# A nanobody on the active-site face of NrdH-redoxin

## The surface under the binder

The binder covers a mostly nonpolar face of its target: a shallow pocket between a helix and a loop, an exposed strand-like edge, and an acidic corner beside the active-site cysteines. The target is a Bacillales NrdH-redoxin, one of the small redox proteins that pass electrons to ribonucleotide reductase. The binder is a nanobody that reaches this face with its three variable loops, CDR1 to CDR3. All structures and binding effects described here are computed, and none has been measured in the laboratory.

Target sequence: MKPSVKIYTISTCSDCHQAKRYFKEHQIDFIEYNCEDNPEYAEEVLRLTGMQTVPTIVIDDQVFVGFADNFKEITALLG

Starting binder, the first template: QVQLQESGGGLVQPGGSLRLSCAASGLISSTYTIGWFRQAPGKEREFVAMISWRTGKTDYADSVKGRFTISRDNGKNTVYLQMDSLKPEDTAVYYCAAVKFLHSNGYSDGYWDSWGQGTQVTVSS

This is the structural model for those sequences.
């Protein structure tokens, strides 16, 4: 079963770009919520993590603050 | 446009305490993160503490955990840094900073949007 992958981003976030590049190169389907497009996306990040931090990555029920800092755990979940 | 002004610095003996204030002017939305950085002579500016304006969630550099407390007063648009058990290595210029979107890989000063002018803290040895 493929995990659900959501990523909350802004356009200038380099770690966000690294995460999306990894997902695309490894054929991982994901939904991007660019927080610049809709303030409700930023509100959700605050609800999930307590801070307006990008990237915030949600894999099924698990919330990760940052891609590079969580690379080992994220790639283990996604294969 | 966010403007930040620090105050409360001074000279204190080791083991003493100081409370720094960061007054914000302009439109700080509830989503900003406010933080403190410090720069000792000859060193790079380093992260000290931060607080989400909206949620009050905090984070601290390891070197200050248990000794420094960041807090905010939303009614006064002010963030405080209570510094207890001060050590000579805490001697630095302390800067208040603000950022709208906190980059997860960047507690470095290059990611923060707005800065105060700094206030000097000197802990005499």
């Amino acid at each position: 079963m493929k995990p659900s992958v959501k990523i909350y981003t802004i356009s200038t976030c380099s770690d966000c770009h690294q995460a999306k590049r990894y997902f695309k190169e490894h054929q991982i389907d994901f939904i991007e919520y660019n927080c610049e497009d809709n303030p409700e996306y930023a509100e959700e990040v605050l609800r999930l993590t307590g801070m307006q931090t990008v990237p915030t990555i949600v894999i099924d029920d698990q919330v990760f603050v940052g891609f590079a800092d969580n690379f080992k755990e994220i790639t283990a979940l996604l294969g | 446009q966010v403007q930040l002004q620090e105050s409360g610095g001074g000279l204190v003996q080791p083991g003493g305490s100081l409370r720094l204030s960061c007054a914000a002017s302009g439109l700080i939305s509830s989503t900003y993160t406010i933080g403190w950085f410090r720069q000792a002579p000859g060193k790079e500016r380093e992260f000290v503490a931060m607080i989400s304006w909206r949620t009050g969630k905090t984070d601290y550099a390891d070197s200050v955990k248990g000794r420094f407390t960041i807090s905010r007063d939303n009614g006064k648009n002010t963030v405080y840094l209570q510094m207890d058990s001060l050590k000579p290595e805490d001697t630095a210029v302390y800067y208040c900073a603000a950022v709208k979107f906190l980059h997860s890989n960047g507690y470095s000063d290059g990611y923060w949007d707005s800065w105060g002018q700094g206030t000097q803290v000197t802990v005499s040895s």

Residues are counted straight along each chain, not by an antibody numbering scheme. On the target, Ile10, Cys35, Ala42 and Val54 line the pocket, with Gln52 at its side. The binder's Phe101 fills it, while the backbones of its Leu102 and Ser104 pair with the target's Gln52 and Val54. CDR2 lies over the target's Leu46 and the stretch from Thr49 to Met51.

## The Gly50 edge and the Asp15 corner

The first variant carries p.Thr55Glu + p.Lys100Arg. In CDR2, the side chain of Thr55 hydrogen-bonds to the backbone of the target's Gly50 and packs against it. In CDR3, Lys100 offers a backbone hydrogen bond to Gln52. The variant ranks far worse by the model, and the template stays. Arg100 keeps its bond, but Glu55 only packs, on Leu46 and Gly50, and the binder's Ser104 loses a side-chain bond to the Val54 backbone. A likely factor is the negative charge of Glu55 beside nonpolar Leu46.

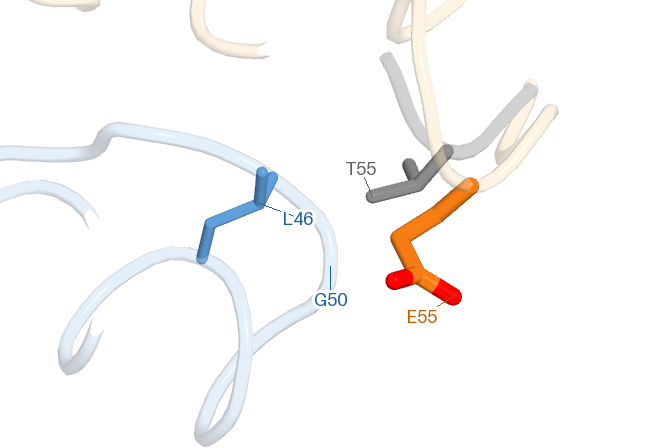
p.Thr55Glu near the target's Leu46 and Gly50, with the old side chain in gray, the new one in orange and target residues in blue. Each close-up shows one of several predicted models, with close polar atoms joined by dashes; the discussion ignores those that don't recur across predictions.

Next comes p.Lys57Arg + p.Ser104Asn. Lys57, in CDR2, hydrogen-bonds through its side chain to the Thr49 backbone and lies on Gly50 and Met51. Ser104, in CDR3, bonds through its side chain to Asp15 and the Val54 backbone, pairs with Val54 through its own backbone, and touches Val65. Computed binding is essentially unchanged, and the template is kept. Arg57 repeats every contact of Lys57, as fits another long, positive side chain. Asn104 keeps the backbone pairing and packs on Asp15 but loses the side-chain bonds, while the binder's Leu102 gains contact with Thr53.

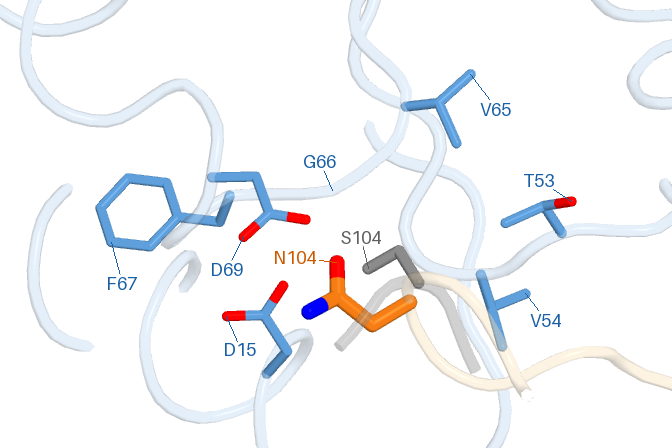
p.Ser104Asn beside the target's Asp15, Val54 and Val65.

## The pocket under position 101

The next variant combines p.Thr31Ser + p.Phe101Trp. Thr31, in CDR1, packs on the target's Leu46 and Gln52; Phe101, in CDR3, sits in the pocket against Ile10, Cys35, Ala42, Gln52 and Val54. This variant is more likely to bind, by the model, and becomes the new template. Trp101 keeps all of Phe101's contacts and adds Thr53, which Leu102 now touches too. Ser31 only grazes Gln52, and Ser104 loses its side-chain bond to the Val54 backbone. The larger aromatic ring probably helps, though the pair does not isolate it.

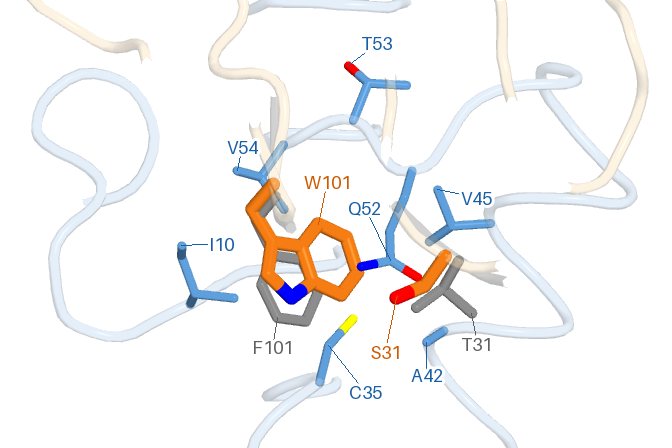
p.Phe101Trp and p.Thr31Ser, with the target's Ile10, Cys35, Ala42, Gln52, Thr53 and Val54.

From this template, p.Lys57Arg + p.Trp101Phe changes the Thr49-bonding lysine again and puts the smaller ring back in the pocket in place of Trp101. Computed binding goes down, so the template stands. Arg57 again matches Lys57. Phe101 loses Thr53, as does Leu102, while Ser104 regains Val65. The smaller ring is the likelier cause, since the contacts at position 57 do not change.

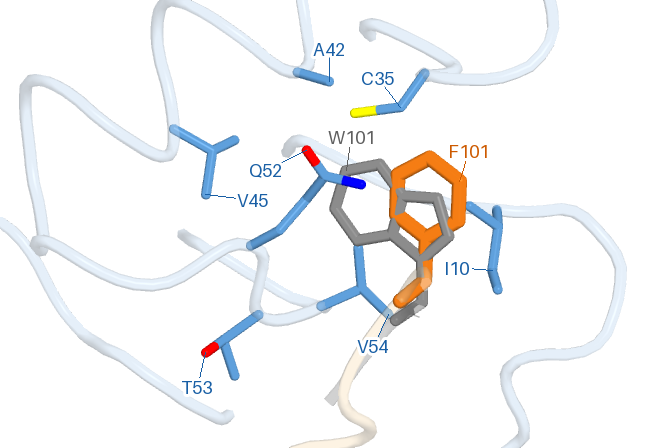
p.Trp101Phe in the pocket formed by the target's Ile10, Cys35, Ala42, Gln52 and Val54.

## The acidic corner and the pocket floor

Now consider p.Ser52Met + p.Ser104Trp. Ser52, in CDR2, makes only slight contact with Leu46, Gly50 and Met51. Ser104 hydrogen-bonds to Asp15 through its side chain and pairs with Val54 through its backbone. The variant ranks far worse, and the template is unchanged. Yet contacts increase: Met52 packs on Leu46 and Met51, Trp104 spreads over Asp15, Pro55, Gly66, Ala68 and Asp69 while keeping the backbone pairing, and the binder's Ser31 gains a backbone bond to Gln52. One plausible cost is trading the polar bond to Asp15 for a bulky, largely nonpolar ring.

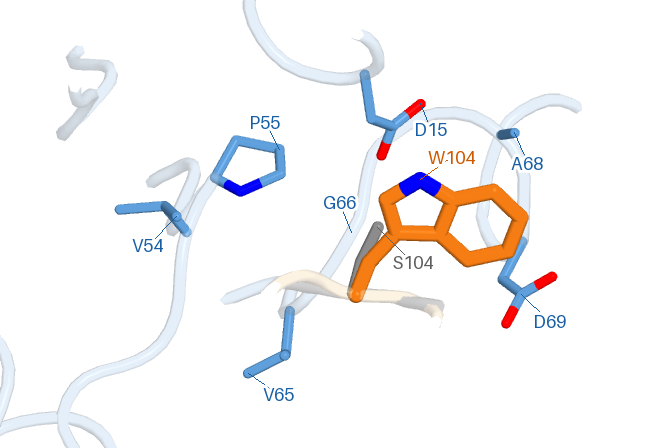
p.Ser104Trp over the target's Asp15, Pro55, Gly66, Ala68 and Asp69.

The variant p.Ser52Gly + p.Trp101Ala trims the lightly touching Ser52 and removes the large ring from the pocket. It is far less likely to bind, by the model, and is not carried forward. The model finds no reliable placement for either new residue, so there are no new contacts to read. Alanine is probably too small to fill the space left by tryptophan.

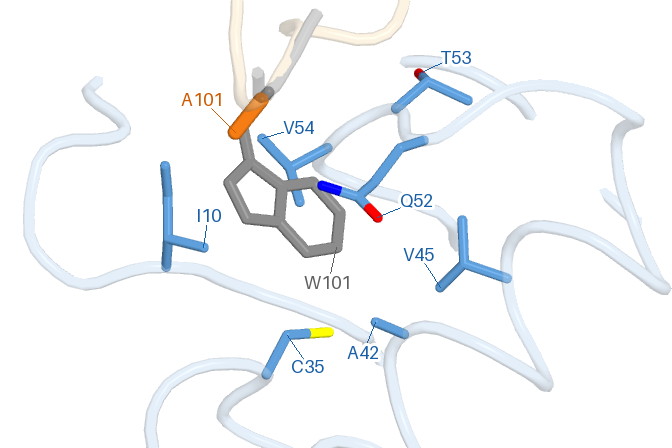
p.Trp101Ala laid onto the earlier design's pose, near the target's Ile10, Cys35, Ala42, Gln52, Thr53 and Val54.

## The Leu46 side

With p.Tyr32Ser + p.Arg54Tyr, attention moves to CDR1 and CDR2. Tyr32 has no steady contact with the target; Arg54 forms a salt bridge with Glu43 and lies on Leu46. Computed binding goes up, and this variant is the new template. Ser32 now packs on Gln52, Tyr54 stays on Leu46 without the salt bridge, and Leu102 reaches Met51. An aromatic ring suits nonpolar Leu46, which may offset the lost charge pair, but each edit's share is unknown.

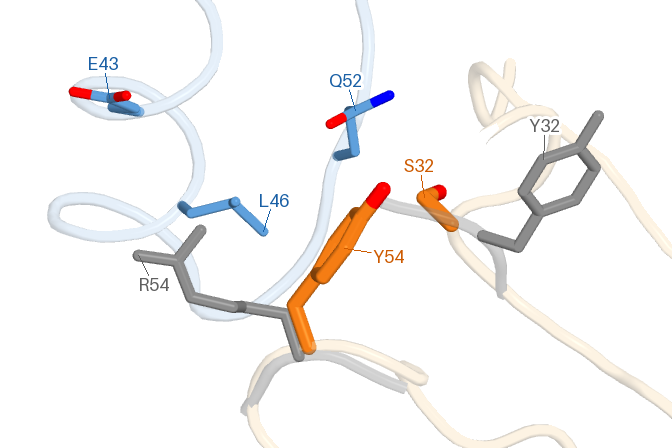
p.Arg54Tyr and p.Tyr32Ser near the target's Glu43, Leu46 and Gln52.

The same side is tested by p.Ser52His + p.Tyr54Ile, which replaces the grazing Ser52 and the Tyr54 that rests on Leu46. This ranks far worse, leaving the template as it was. His52 packs on Leu46 and Met51, and the binder's Thr55 also reaches Leu46, but Ile54 has no steady contact and Leu102 loses its backbone bond to Thr53. Isoleucine, smaller and not aromatic, seems a poor stand-in for tyrosine, though His52 may share the blame.

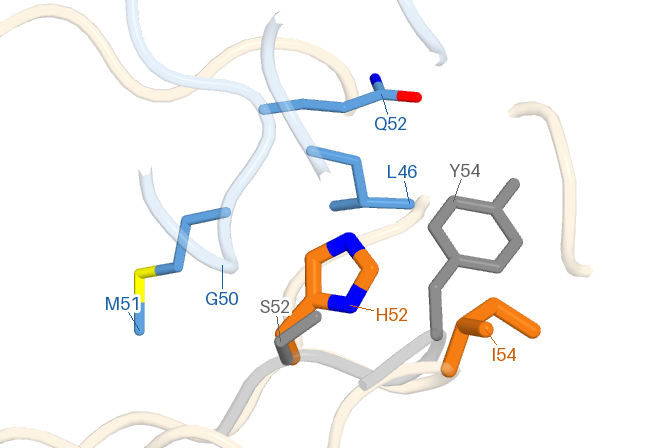
p.Ser52His and p.Tyr54Ile near the target's Leu46, Gly50 and Met51.

## The pocket and its neighbor, position 102

Here p.Trp101Phe is made alone, replacing the ring that touches Ile10, Cys35, Ala42, Gln52, Thr53 and Val54. The model puts this variant far below the template, which remains in place. Phe101 loses only Thr53 directly, but the neighboring Leu102 loses its packing on Met51 and Thr53 and its backbone bond to Thr53. The smaller ring probably supports this stretch of CDR3 less well.

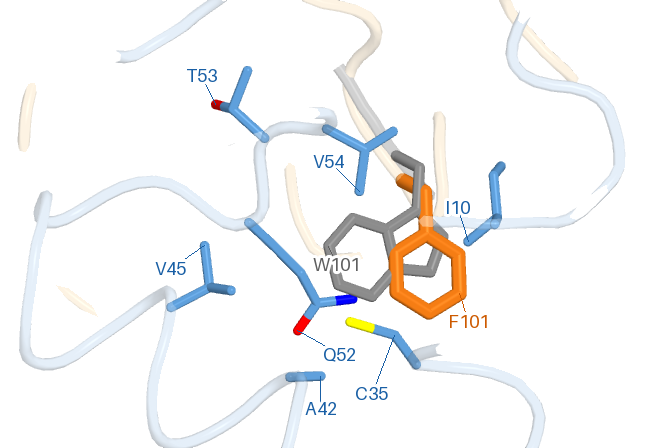
p.Trp101Phe among the target's Ile10, Cys35, Ala42, Gln52, Thr53 and Val54.

In p.Thr58Val + p.Leu102His, Thr58 of CDR2 merely grazes Met51. Leu102 packs on Met51 and Thr53, and its backbone bonds to Gln52, Thr53 and Val54. Predicted binding falls sharply, and the template holds. Val58 has no steady contact; His102 keeps the backbone bonds but loses the packing. Trp101 gains Val45 and Ser104 gains Val65, without rescuing the result. Swapping a nonpolar side chain for a more polar one beside Met51 is a likely cost.

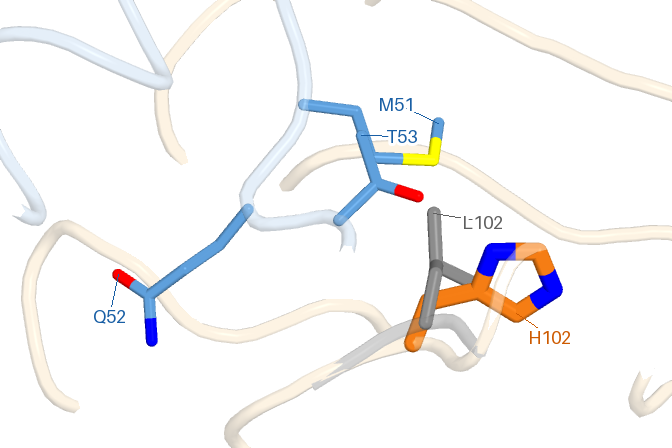
p.Leu102His near the target's Met51, Gln52 and Thr53.

The variant p.Ser32Tyr + p.Trp101Phe replaces the Ser32 that packs on Gln52 and again shrinks the pocket ring. It is much less likely to bind, by the model, so the template stays. Tyr32 finds no steady contact, Phe101 loses Thr53, and Leu102 loses both its packing on Thr53 and its backbone bond there. Since p.Trp101Phe alone is also far worse, the smaller ring probably accounts for much of this; the effect of Tyr32 remains unclear.

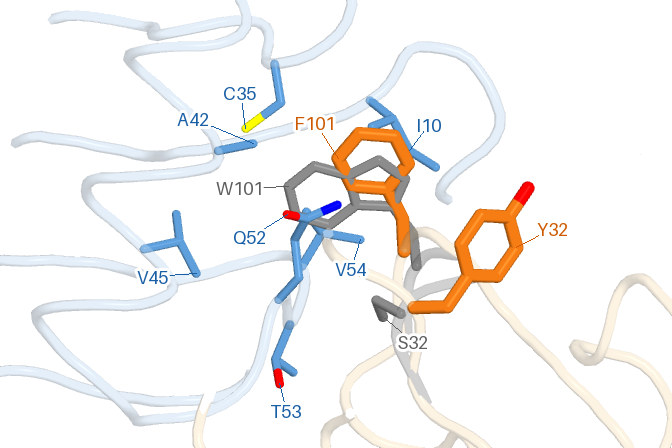
p.Trp101Phe and p.Ser32Tyr, with the target's Ile10, Cys35, Ala42, Gln52, Thr53 and Val54.

## The outer part of CDR3 and the CDR2 rim

A single edit, p.Tyr107Arg, falls in a part of CDR3 where Tyr107 has no steady target contact. The variant ranks better and becomes the template. Arg107 has no steady contact either, so the contacts do not explain the gain. The target carries more acidic than basic side chains, so a positive charge might help from a distance, but that is only a guess.

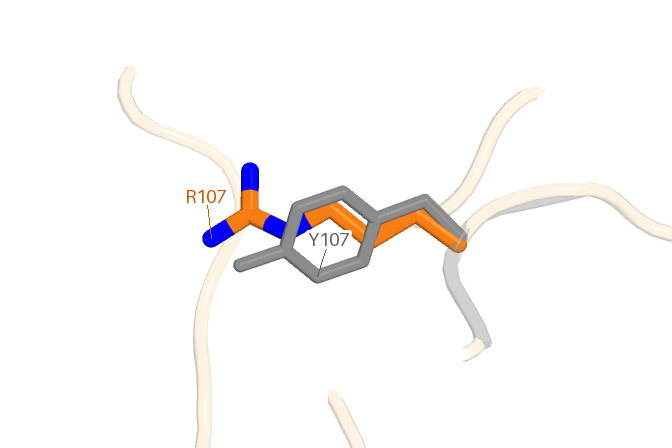
p.Tyr107Arg in CDR3, with no target residue close enough to be drawn.

On the CDR2 rim, p.Tyr54Trp + p.Thr55Ser changes the ring on Leu46 and the residue bonded to the Gly50 backbone. Computed binding goes down, and the template is retained. Trp54 still packs on Leu46, and Ser55 keeps both the side-chain bond and the packing on Gly50. The listed contacts are identical, so they leave the drop unexplained.

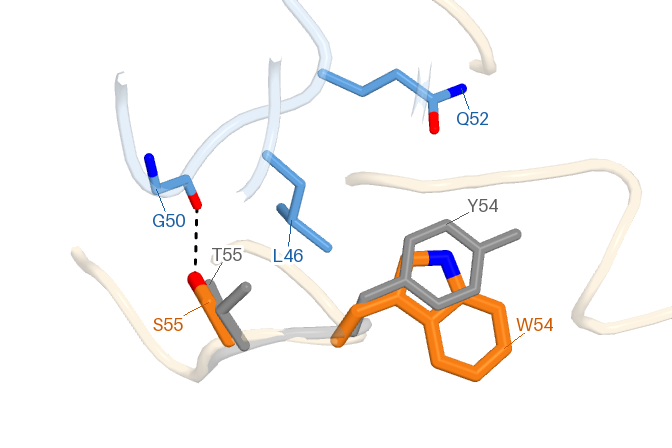
p.Tyr54Trp and p.Thr55Ser beside the target's Leu46 and Gly50.

## The center and tip of CDR3

Two central residues change in p.Trp101Lys + p.Leu102Trp: the ring in the pocket and the leucine packed on Met51 and Thr53. The variant ranks far worse, and the template does not move. Neither new side chain can be placed with confidence. A charged lysine is a poor match for a largely nonpolar pocket, which may be part of the reason.

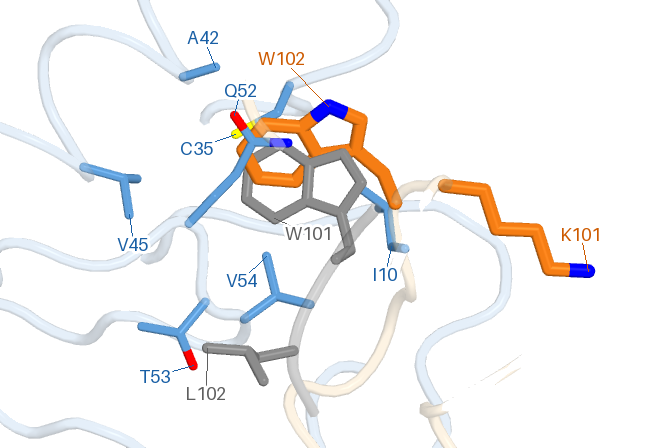
p.Trp101Lys and p.Leu102Trp laid onto the earlier design's pose, near the target's Ile10, Cys35, Ala42, Gln52, Thr53 and Val54.

Toward the tip, p.Asn105Val replaces a residue that lightly touches Val65 and Asp69. Made alone, it is less likely to bind, by the model, and the template is kept. Val105 has no steady contact. Losing a polar side chain near acidic Asp69 may matter here.

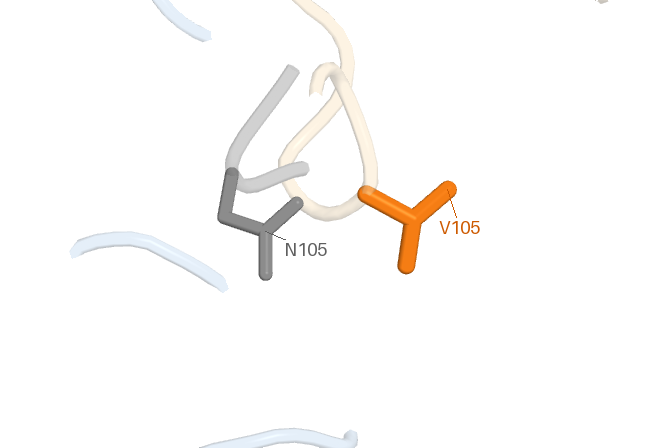
p.Asn105Val with the old binder laid onto the new pose, and no target residue close enough to be drawn.

In p.Ser52Arg + p.His103Glu, the grazing Ser52 changes along with His103, the CDR3 residue that packs on the active-site Cys13. Computed binding drops steeply, and the template remains. The model gives no dependable position for either new residue. A negative charge brought near Asp15 could be unfavorable, but Arg52 may contribute as well.

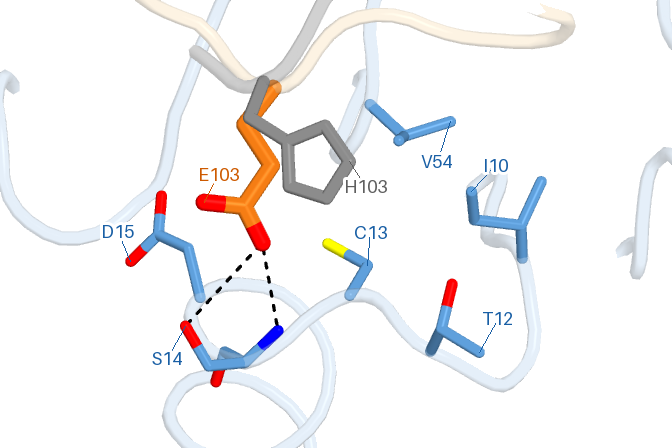
p.His103Glu near the target's Cys13, Ser14 and Asp15.

The variant p.Lys57Gly + p.Leu102Thr removes the side chain that bonds to the Thr49 backbone and shortens the one on Met51 and Thr53. It ranks far worse, with no change of template. Neither residue is placed reliably. Glycine has no side chain to make the lysine's bond, and threonine is smaller and more polar than leucine; either could be responsible.

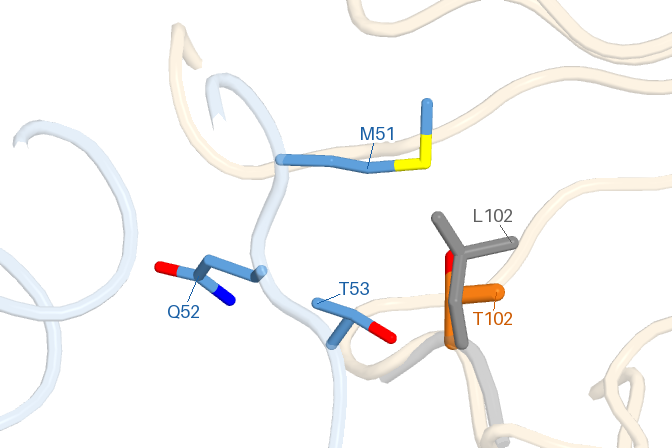
p.Leu102Thr near the target's Met51, Gln52 and Thr53.

The same threonine appears in p.Ser32Trp + p.Leu102Thr, now with the serine on Gln52 replaced. Again the variant is far less likely to bind, by the model, and the template stands. Thr102 keeps its backbone pairing with Gln52 and Val54, and its side chain bonds to the Gln52 backbone and to Thr53, but the leucine's packing is gone. Trp32 has no steady contact and Tyr54 leaves Leu46, although Ser52 now packs on Met51. The extra polar bonds apparently do not make up for the lost nonpolar contact.

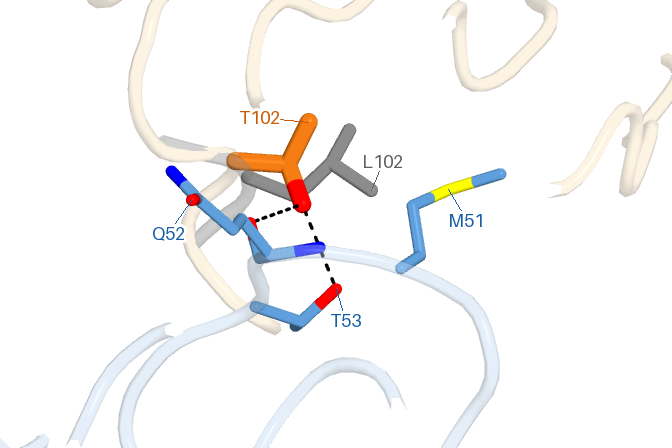
p.Leu102Thr beside the target's Met51, Gln52 and Thr53.

## The finished interface

The best design is therefore the template that gained p.Tyr107Arg. Relative to the start it carries p.Thr31Ser + p.Tyr32Ser + p.Arg54Tyr + p.Phe101Trp + p.Tyr107Arg, and it ranks far better by the model.

Final binder: QVQLQESGGGLVQPGGSLRLSCAASGLISSSSTIGWFRQAPGKEREFVAMISWYTGKTDYADSVKGRFTISRDNGKNTVYLQMDSLKPEDTAVYYCAAVKWLHSNGRSDGYWDSWGQGTQVTVSS

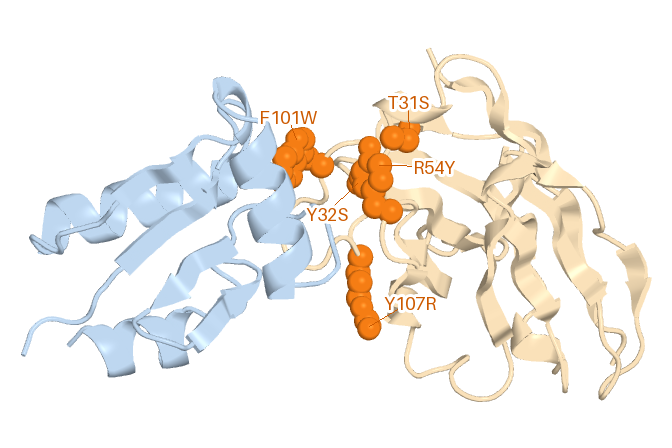
The whole final complex, with the target in pale blue, the binder in pale orange and the side chains that differ from the start as orange spheres.

## What this target wants from a binder

The predictions favor a large aromatic side chain in the pocket formed by the target's Ile10, Cys35, Ala42 and Val54. Trp101 is the best-supported choice: phenylalanine alone is far worse, and the variants with alanine or lysine there also rank far worse. Next to it, Leu102 should stay nonpolar and of moderate size to cover Met51 and Thr53. Histidine, threonine and tryptophan all appear in far worse variants, though always with a second edit.

Around this center, small and polar residues do quieter work. Thr55 bonds to the Gly50 backbone, and glutamate there is best avoided. A long, positive residue at 57 suits the Thr49 backbone, with lysine and arginine making the same contacts. Tyr54 fits Leu46 better than isoleucine or tryptophan appear to, but those edits were paired. Near Asp15, serine or asparagine at 104 is tolerated, while tryptophan accompanies a large loss. His103 over Cys13 and Asn105 near Asp69 are also worth keeping; only the second was tested alone.

Two cautions remain. Every replacement of Ser52 sits in a far worse variant, even where contacts increase, so a small serine seems the safe choice, but no edit there was tested by itself. And Arg107 is predicted to help without touching the target, a reminder that a contact list does not capture everything the model responds to.